Fitting an antibody to a bacterial dehydrogenase domain

A surface that mixes lysine, arginine and glutamate with small hydrophobic residues poses an awkward chemical problem: a binder has to cover the greasy patches without burying charges that have no partner. This site, spread over helices, strands and loops, belongs to a bacterial UDP-glucose/GDP-mannose dehydrogenase N-terminal domain-containing protein.

Target sequence: MRKISVIGTGYVGLSTGVCLSDMGNTVVCVDKDKDKIDKLKNGQVPIYEPGMDKLLERNCVAGKLAFTTDLEKTVKHTDIIFLAVGTPSNEDGSADLTQVRTAIKNIAKQ

Starting antibody Fv: VH: EVQLVQSGAEVKKPGASVKVSCKASGYTFTKFFIHWVRQAPGQGLEWIGGIYPRDGETYYRRKFQGRVTMTADTSTSTVYMELSSLRSEDTAVYYCARLPFLLKRKEYLKSYWGQGTLVTVSS VL: DVQVTQSPSSLSASVGDRVTITCRSSQSYEEYFPLFSISWYLHKPGKAPQLLIYDVSKRASGVPDRFSGSGSGTDFTLTISSLQPEDFATYYCLQRIAGLYTFGQGTKVEIK

Predicted starting complex, target first:
Amino acid sequence: MRKISVIGTGYVGLSTGVCLSDMGNTVVCVDKDKDKIDKLKNGQVPIYEPGMDKLLERNCVAGKLAFTTDLEKTVKHTDIIFLAVGTPSNEDGSADLTQVRTAIKNIAKQ
Amino acid sequence: EVQLVQSGAEVKKPGASVKVSCKASGYTFTKFFIHWVRQAPGQGLEWIGGIYPRDGETYYRRKFQGRVTMTADTSTSTVYMELSSLRSEDTAVYYCARLPFLLKRKEYLKSYWGQGTLVTVSS
Amino acid sequence: DVQVTQSPSSLSASVGDRVTITCRSSQSYEEYFPLFSISWYLHKPGKAPQLLIYDVSKRASGVPDRFSGSGSGTDFTLTISSLQPEDFATYYCLQRIAGLYTFGQGTKVEIK
């Protein structure tokens, strides 16, 4: 079975992770924010999206979706990594890639 | 209080089918998988599969693929397991169960089992 | 083909004994982290199975503290620190990997 790791649990990360797990993939979402991960493990979705809480709970209890703060353990045996960290805009309208670059560096250390 | 109440014992001939029911009460029926587990005489516990009642999604052990069908009726809070092409080796006590899962809510950290249904397959 | 093997298949013990039962998986906990789980059940004839340990090492509600679980990798252990008369039963580990469940073959604990 193929394991997909999603880095970041903002709107994009949660939407991607829930949808991928609902399609039949095994998905682990990673975020450094322990409070956010604890809320997700309790079925509390930190963003408003109708039906997201039900899909999240369904795929968790099916064993297709999980949440953790442990990046190293998660990516060690992962087939596919999705980076879903923020890409805010700079003043000139271009994408600020600082968070993406930081995530890539952290993954590369593993 | 969570209860899982199963239908009564069945006696079947080889080649027939059996359908066992499991009526749930005391919790939100659509929020939890119901699993089926059997124990043949002198043997250990064997997981057959599970069903998610909200949408009817099923997972079956490979050994039973093609012979087992699980369904759920949300209007009666009842799950059914049908096993076809019965053999003498299918003689067992069949249990429905809610099994623990890793969410932090207390309701996911417990197991609940039906009383078991004896299915006897004899020629 | 996922296999879960318990050892021993049976054992004889006296009240007060320390009992250790081992469950070995063909797959590693680390390979499927955090989607890998081990639970332990006690089963007596004519009764429903009773959950003792979930998530490798966590004691279920109402379970006495003489029961403990541990393990990592492929090897997991249930320990009964001081066996009581009500503990003579058959014990099963149950592995969950994602949505798939596999019981060990069972360990019968009998009075000596």

All structures and binding outcomes here come from computation, not measurement. H: and L: mark the antibody's heavy and light chains, each numbered sequentially, and target residues have no prefix. Each round edits the template, the best design so far.

Round 1. Problem: H:F33V shrinks a CDR-H1 phenylalanine whose contacts are unknown, since the starting design cannot be placed reliably on the target. Is this a better binder? Solution: No, it is predicted to be poorer. Its placement is also uncertain, so contacts offer no explanation.

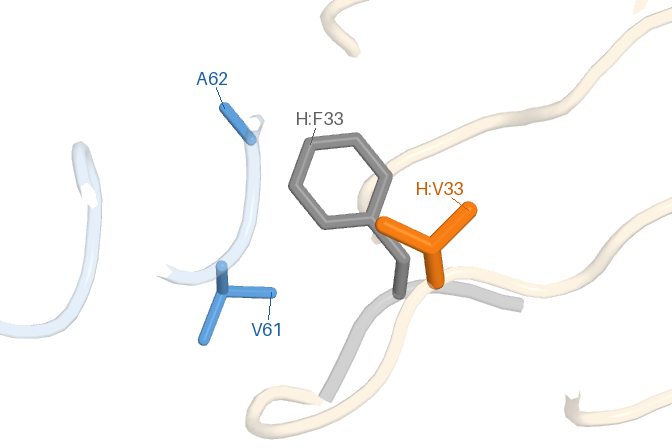
H:F33V near V61 and A62, with the old side chain gray, the new one orange and target residues blue. Here and below, any dashes link polar atoms that lie close in one sampled model; the description keeps to bonds found in a majority of the models.

Round 2. Problem: L:F33Y adds a hydroxyl to a CDR-L1 ring, again with no known partners. Would it outcompete the template? Solution: No, it is expected to lose. There is still no dependable structure to interpret, and the starting design stays.

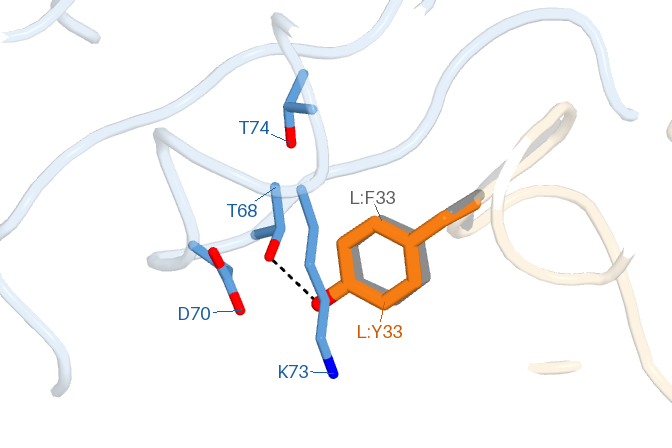
L:F33Y beside T68, D70, K73 and T74.

Round 3. Problem: L:G99T puts a side chain on a CDR-L3 glycine whose surroundings are unsettled. Should it bind worse than the template? Solution: No, it is predicted to bind far better, and it becomes the template. The complex now has a well-defined arrangement, with L:T99 against K64. Threonine may help both by supplying that contact and by restricting a loop that glycine leaves flexible.

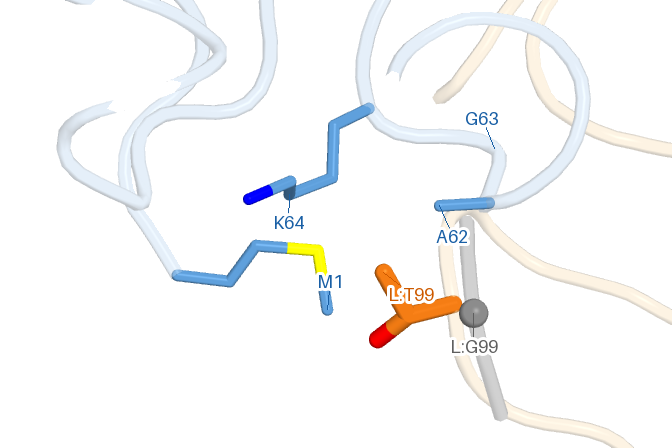
L:G99T with M1, A62, G63 and K64.

Round 4. Problem: L:F33Q replaces a phenylalanine that rests against T68, D70 and K73 and makes a backbone hydrogen bond to K3. Would binding get worse or better? Solution: Far worse, by prediction. The variant has no reliable placement, perhaps because a flexible amide cannot replace the ring's broad packing surface.

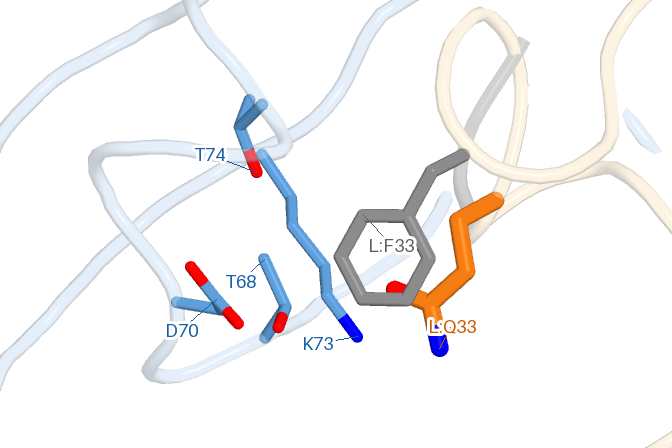
L:F33Q laid onto the earlier design's pose, near T68, D70, K73 and T74.

Round 5. Problem: L:A98L enlarges a CDR-L3 alanine that touches M1. How does binding shift, if at all? Solution: Predicted binding falls steeply, and the antibody's position becomes uncertain. Leucine suits methionine chemically, so the likely trouble is lack of room.

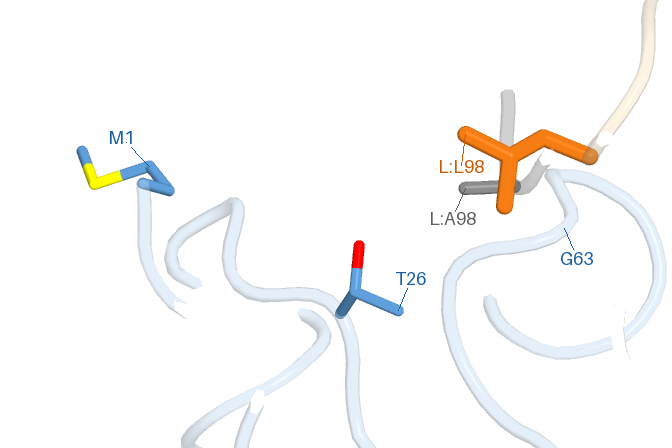
L:A98L with M1, T26 and G63.

Round 6. Problem: H:Y52V removes a CDR-H2 ring that lies against the helix residues R58 and V61. Does it hurt binding? Solution: Yes, computed binding suffers badly, and no clear binding mode remains. Valine is probably too short to cover the arginine as a flat ring can.

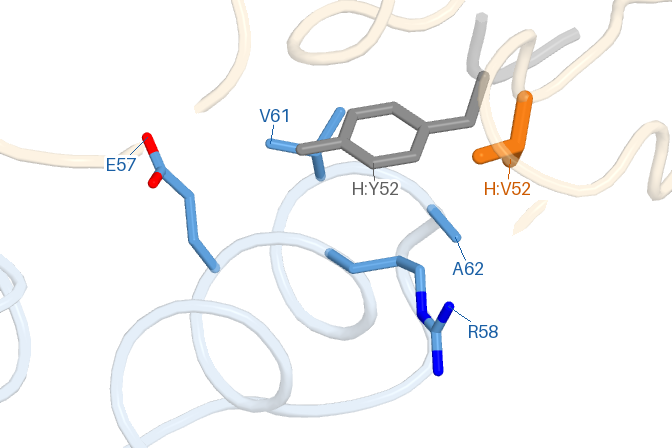
H:Y52V near E57, R58, V61 and A62.

Round 7. Problem: L:A98F puts an aromatic ring on the alanine next to M1. Is this a better binder than the template? Solution: No, it is predicted to be far poorer, with no trustworthy placement. Together with the leucine result, this suggests a space too tight for bulky groups.

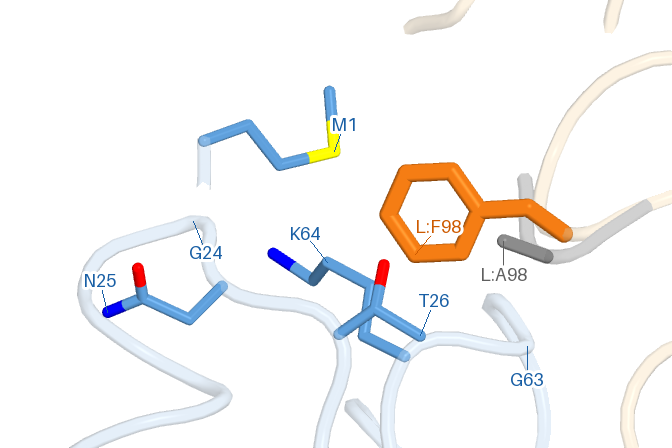
L:A98F among M1, G24, N25, T26, G63 and K64.

Round 8. Problem: L:P34R swaps out a CDR-L1 proline seated on the strand residues V28 and A66. Would it outcompete the template? Solution: No, it is expected to lose heavily, and the complex becomes ill defined. Arginine plausibly loosens the loop while bringing a charge to a nonpolar patch.

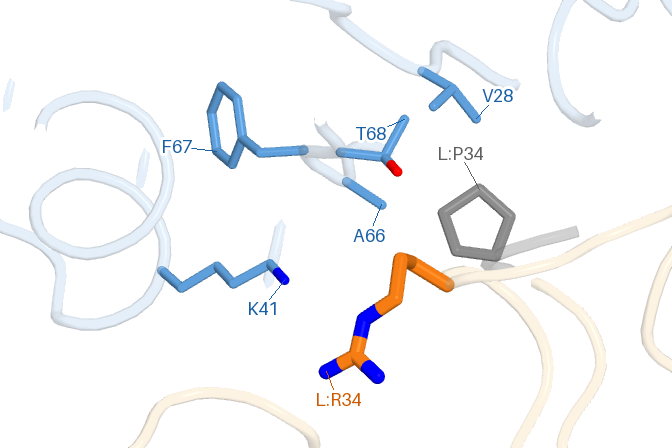
L:P34R with V28, K41, A66, F67 and T68.

Round 9. Problem: L:F33E puts an acid where phenylalanine meets K3, T68, D70 and K73. Should it bind worse? Solution: Yes, it is predicted to fall below the template. The glutamate forms a salt bridge with K73 but gives up the old packing and the K3 bond. Elsewhere, H:L103 moves from K41 to E57, and H:R105 pairs with E57. The new charge pairs apparently do not repay the loss of the ring.

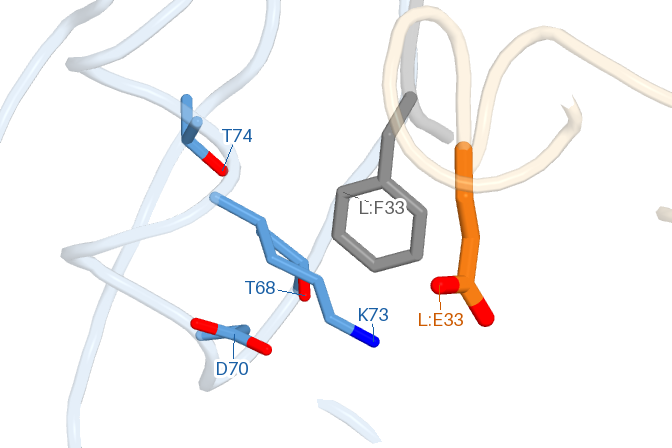
L:F33E beside T68, D70, K73 and T74.

Round 10. Problem: L:F33P substitutes proline at the same position, which bonds to K3 and covers T68, D70 and K73. Would binding be worse or better? Solution: Worse, as modelled. Proline only grazes V28 and K73, and the K3 bond is gone. Its compact ring probably cannot span the same surface.

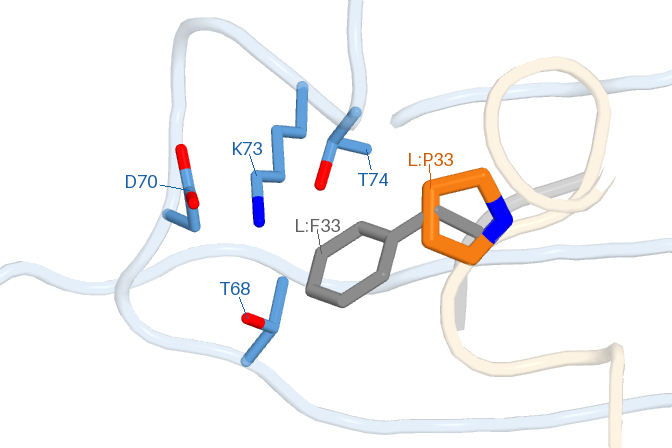
L:F33P beside T68, D70, K73 and T74.

Round 11. Problem: L:E31Q neutralizes a CDR-L1 glutamate lying against H77. Which way does binding move, if it moves? Solution: Sharply downward in the prediction, leaving no dependable placement. The two side chains are close in shape, so the charge may matter, although the template shows no salt bridge here.

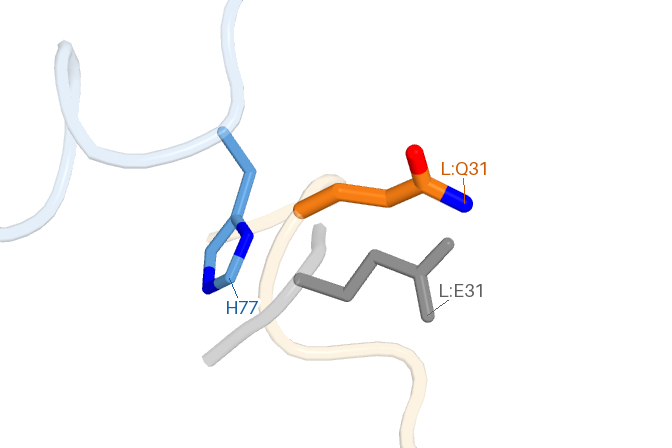
L:E31Q next to H77.

Round 12. Problem: H:K31R changes a CDR-H1 lysine that only brushes the target's E57. Does it hurt binding? Solution: No, it is predicted to help, and the edit joins the template. H:R31 forms a salt bridge with E57, probably because arginine's longer reach and forked tip meet the carboxylate more easily.

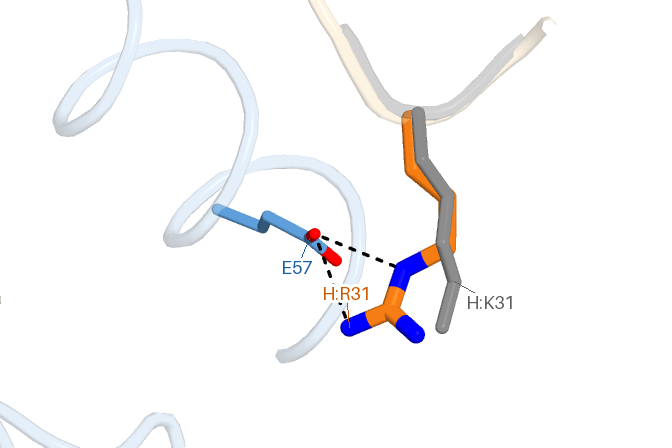
H:K31R next to the target's E57.

Round 13. Problem: L:F33Q returns on the updated template, where phenylalanine still meets K3, T68, D70 and K73. Is it the better binder here? Solution: No, it is again predicted to be far poorer and cannot be placed reliably. The added heavy-chain salt bridge does not seem to make this ring dispensable.

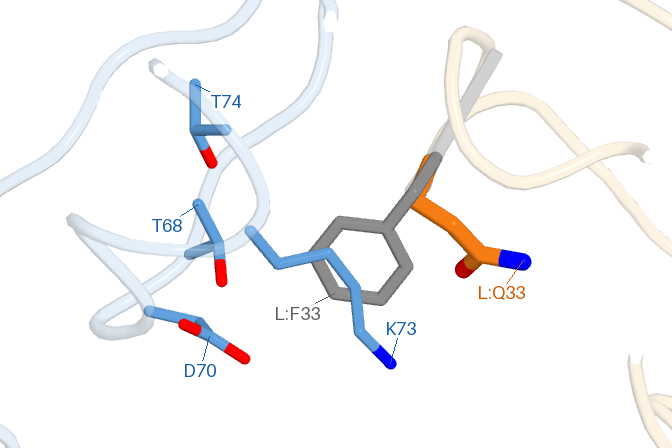
L:F33Q with T68, D70, K73 and T74.

Round 14. Problem: H:F101T trims a CDR-H3 phenylalanine that covers C60, V61 and G63. Would it outcompete the template? Solution: Yes, it is expected to, and it is carried forward. Threonine keeps only the V61 contact, but H:L102 now reaches G63, H:L103 meets N42, and H:R105 hydrogen-bonds to the N42 backbone. Packing is lost between H:E57 and R58, H:Y59 and A62, and L:L35 and A66. The smaller residue may let the rest of its loop settle more favorably.

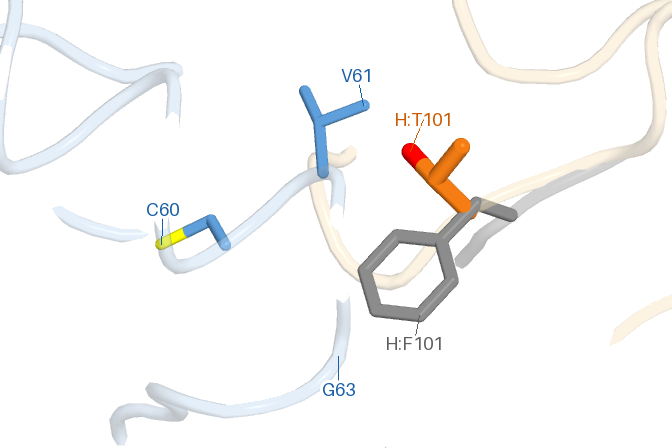
H:F101T with C60, V61 and G63.

Round 15. Problem: H:L102N replaces the CDR-H3 leucine on G63 with a polar residue. Should it bind worse? Solution: No, predicted binding is about the same, and the template keeps leucine. Asparagine hydrogen-bonds to the L65 backbone, while H:Y52 gains contact with V61 and L:L35 with A66. These gains may simply offset the lost packing and the cost of taking an amide out of water.

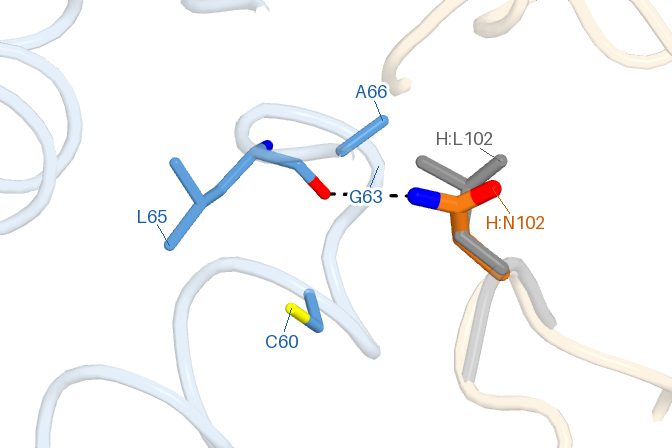
H:L102N near C60, G63, L65 and A66.

Round 16. Problem: H:L102I moves the branch point of that same leucine on G63. Would binding get worse or better? Solution: Neither, by prediction, so leucine stays. Isoleucine touches G63 and A66, H:Y52 picks up V61, and H:L103 trades N42 for E57. The position seems to accept several side chains of similar size.

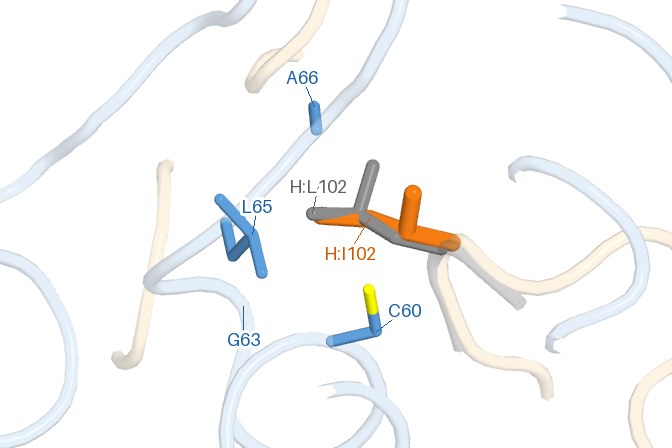
H:L102I near C60, G63, L65 and A66.

Round 17. Problem: L:P34F exchanges the proline on V28 and A66 for an aromatic ring. How does binding shift, if at all? Solution: Predicted binding shifts downward. Phenylalanine keeps V28, leaves A66 and reaches T68, K73 and T74, while neighboring L:F33 loses T68 and its K3 bond. L:Y32 moves from M1 to K3, and L:E31 gains a salt bridge with K3. As with arginine, removing proline probably disturbs a loop shape that positions its neighbors.

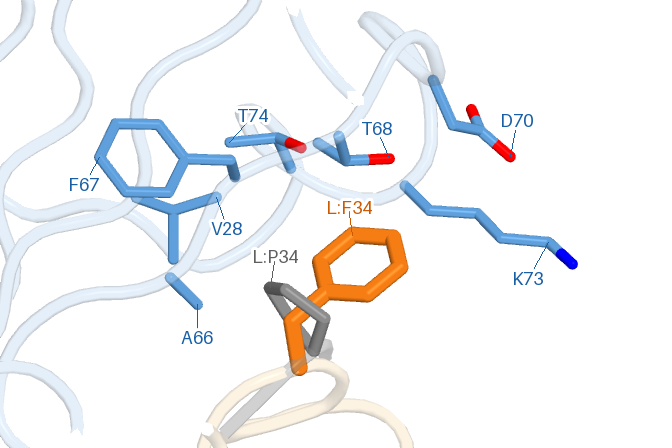
L:P34F with V28, A66, T68, K73 and T74 among the surrounding residues.

The best design is the template from round 14. It carries H:K31R/H:F101T/L:G99T and is predicted to bind far better than the start, with a confidently modelled interface.

Final sequence: VH: EVQLVQSGAEVKKPGASVKVSCKASGYTFTRFFIHWVRQAPGQGLEWIGGIYPRDGETYYRRKFQGRVTMTADTSTSTVYMELSSLRSEDTAVYYCARLPTLLKRKEYLKSYWGQGTLVTVSS VL: DVQVTQSPSSLSASVGDRVTITCRSSQSYEEYFPLFSISWYLHKPGKAPQLLIYDVSKRASGVPDRFSGSGSGTDFTLTISSLQPEDFATYYCLQRIATLYTFGQGTKVEIK

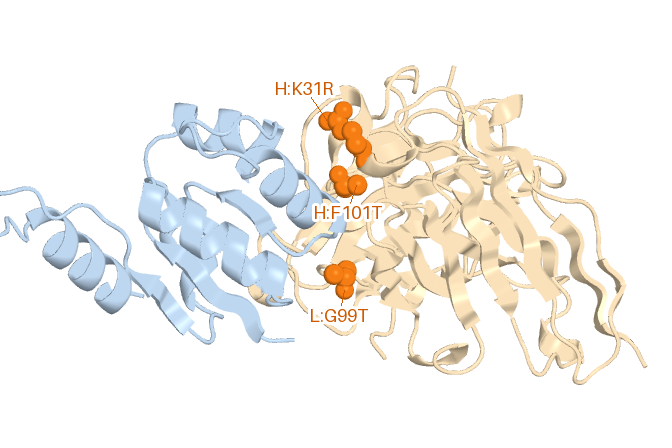
The final complex, with the target pale blue, the binder pale orange and side chains that differ from the start as orange spheres.

So what does this target want from a binder? Along the helix from E57 to A62, the predictions favor complementary charges set around aromatic packing. Arginine at H:31 joins H:R105 in pairing with E57, and the ring of H:Y52 lies against R58. H:D55 and H:E57 also pair with R58, although neither is tested by an edit, and H:F33 covers V61 and A62. In CDR-H3, threonine is preferred to phenylalanine at H:101, while H:102 does about equally well with leucine, isoleucine or asparagine.

On the light chain, the predictions favor glutamate at L:31 beside H77, phenylalanine at L:33 across T68, D70 and K73, and proline at L:34 over V28 and A66. CDR-L3 does best with a small alanine at L:98 against M1 and threonine rather than glycine at L:99 against K64. The changes they discourage are adding bulk at L:98, neutralizing L:31, replacing the L:34 proline and giving up the aromatic rings at H:33, H:52 or L:33, the last even in exchange for a salt bridge.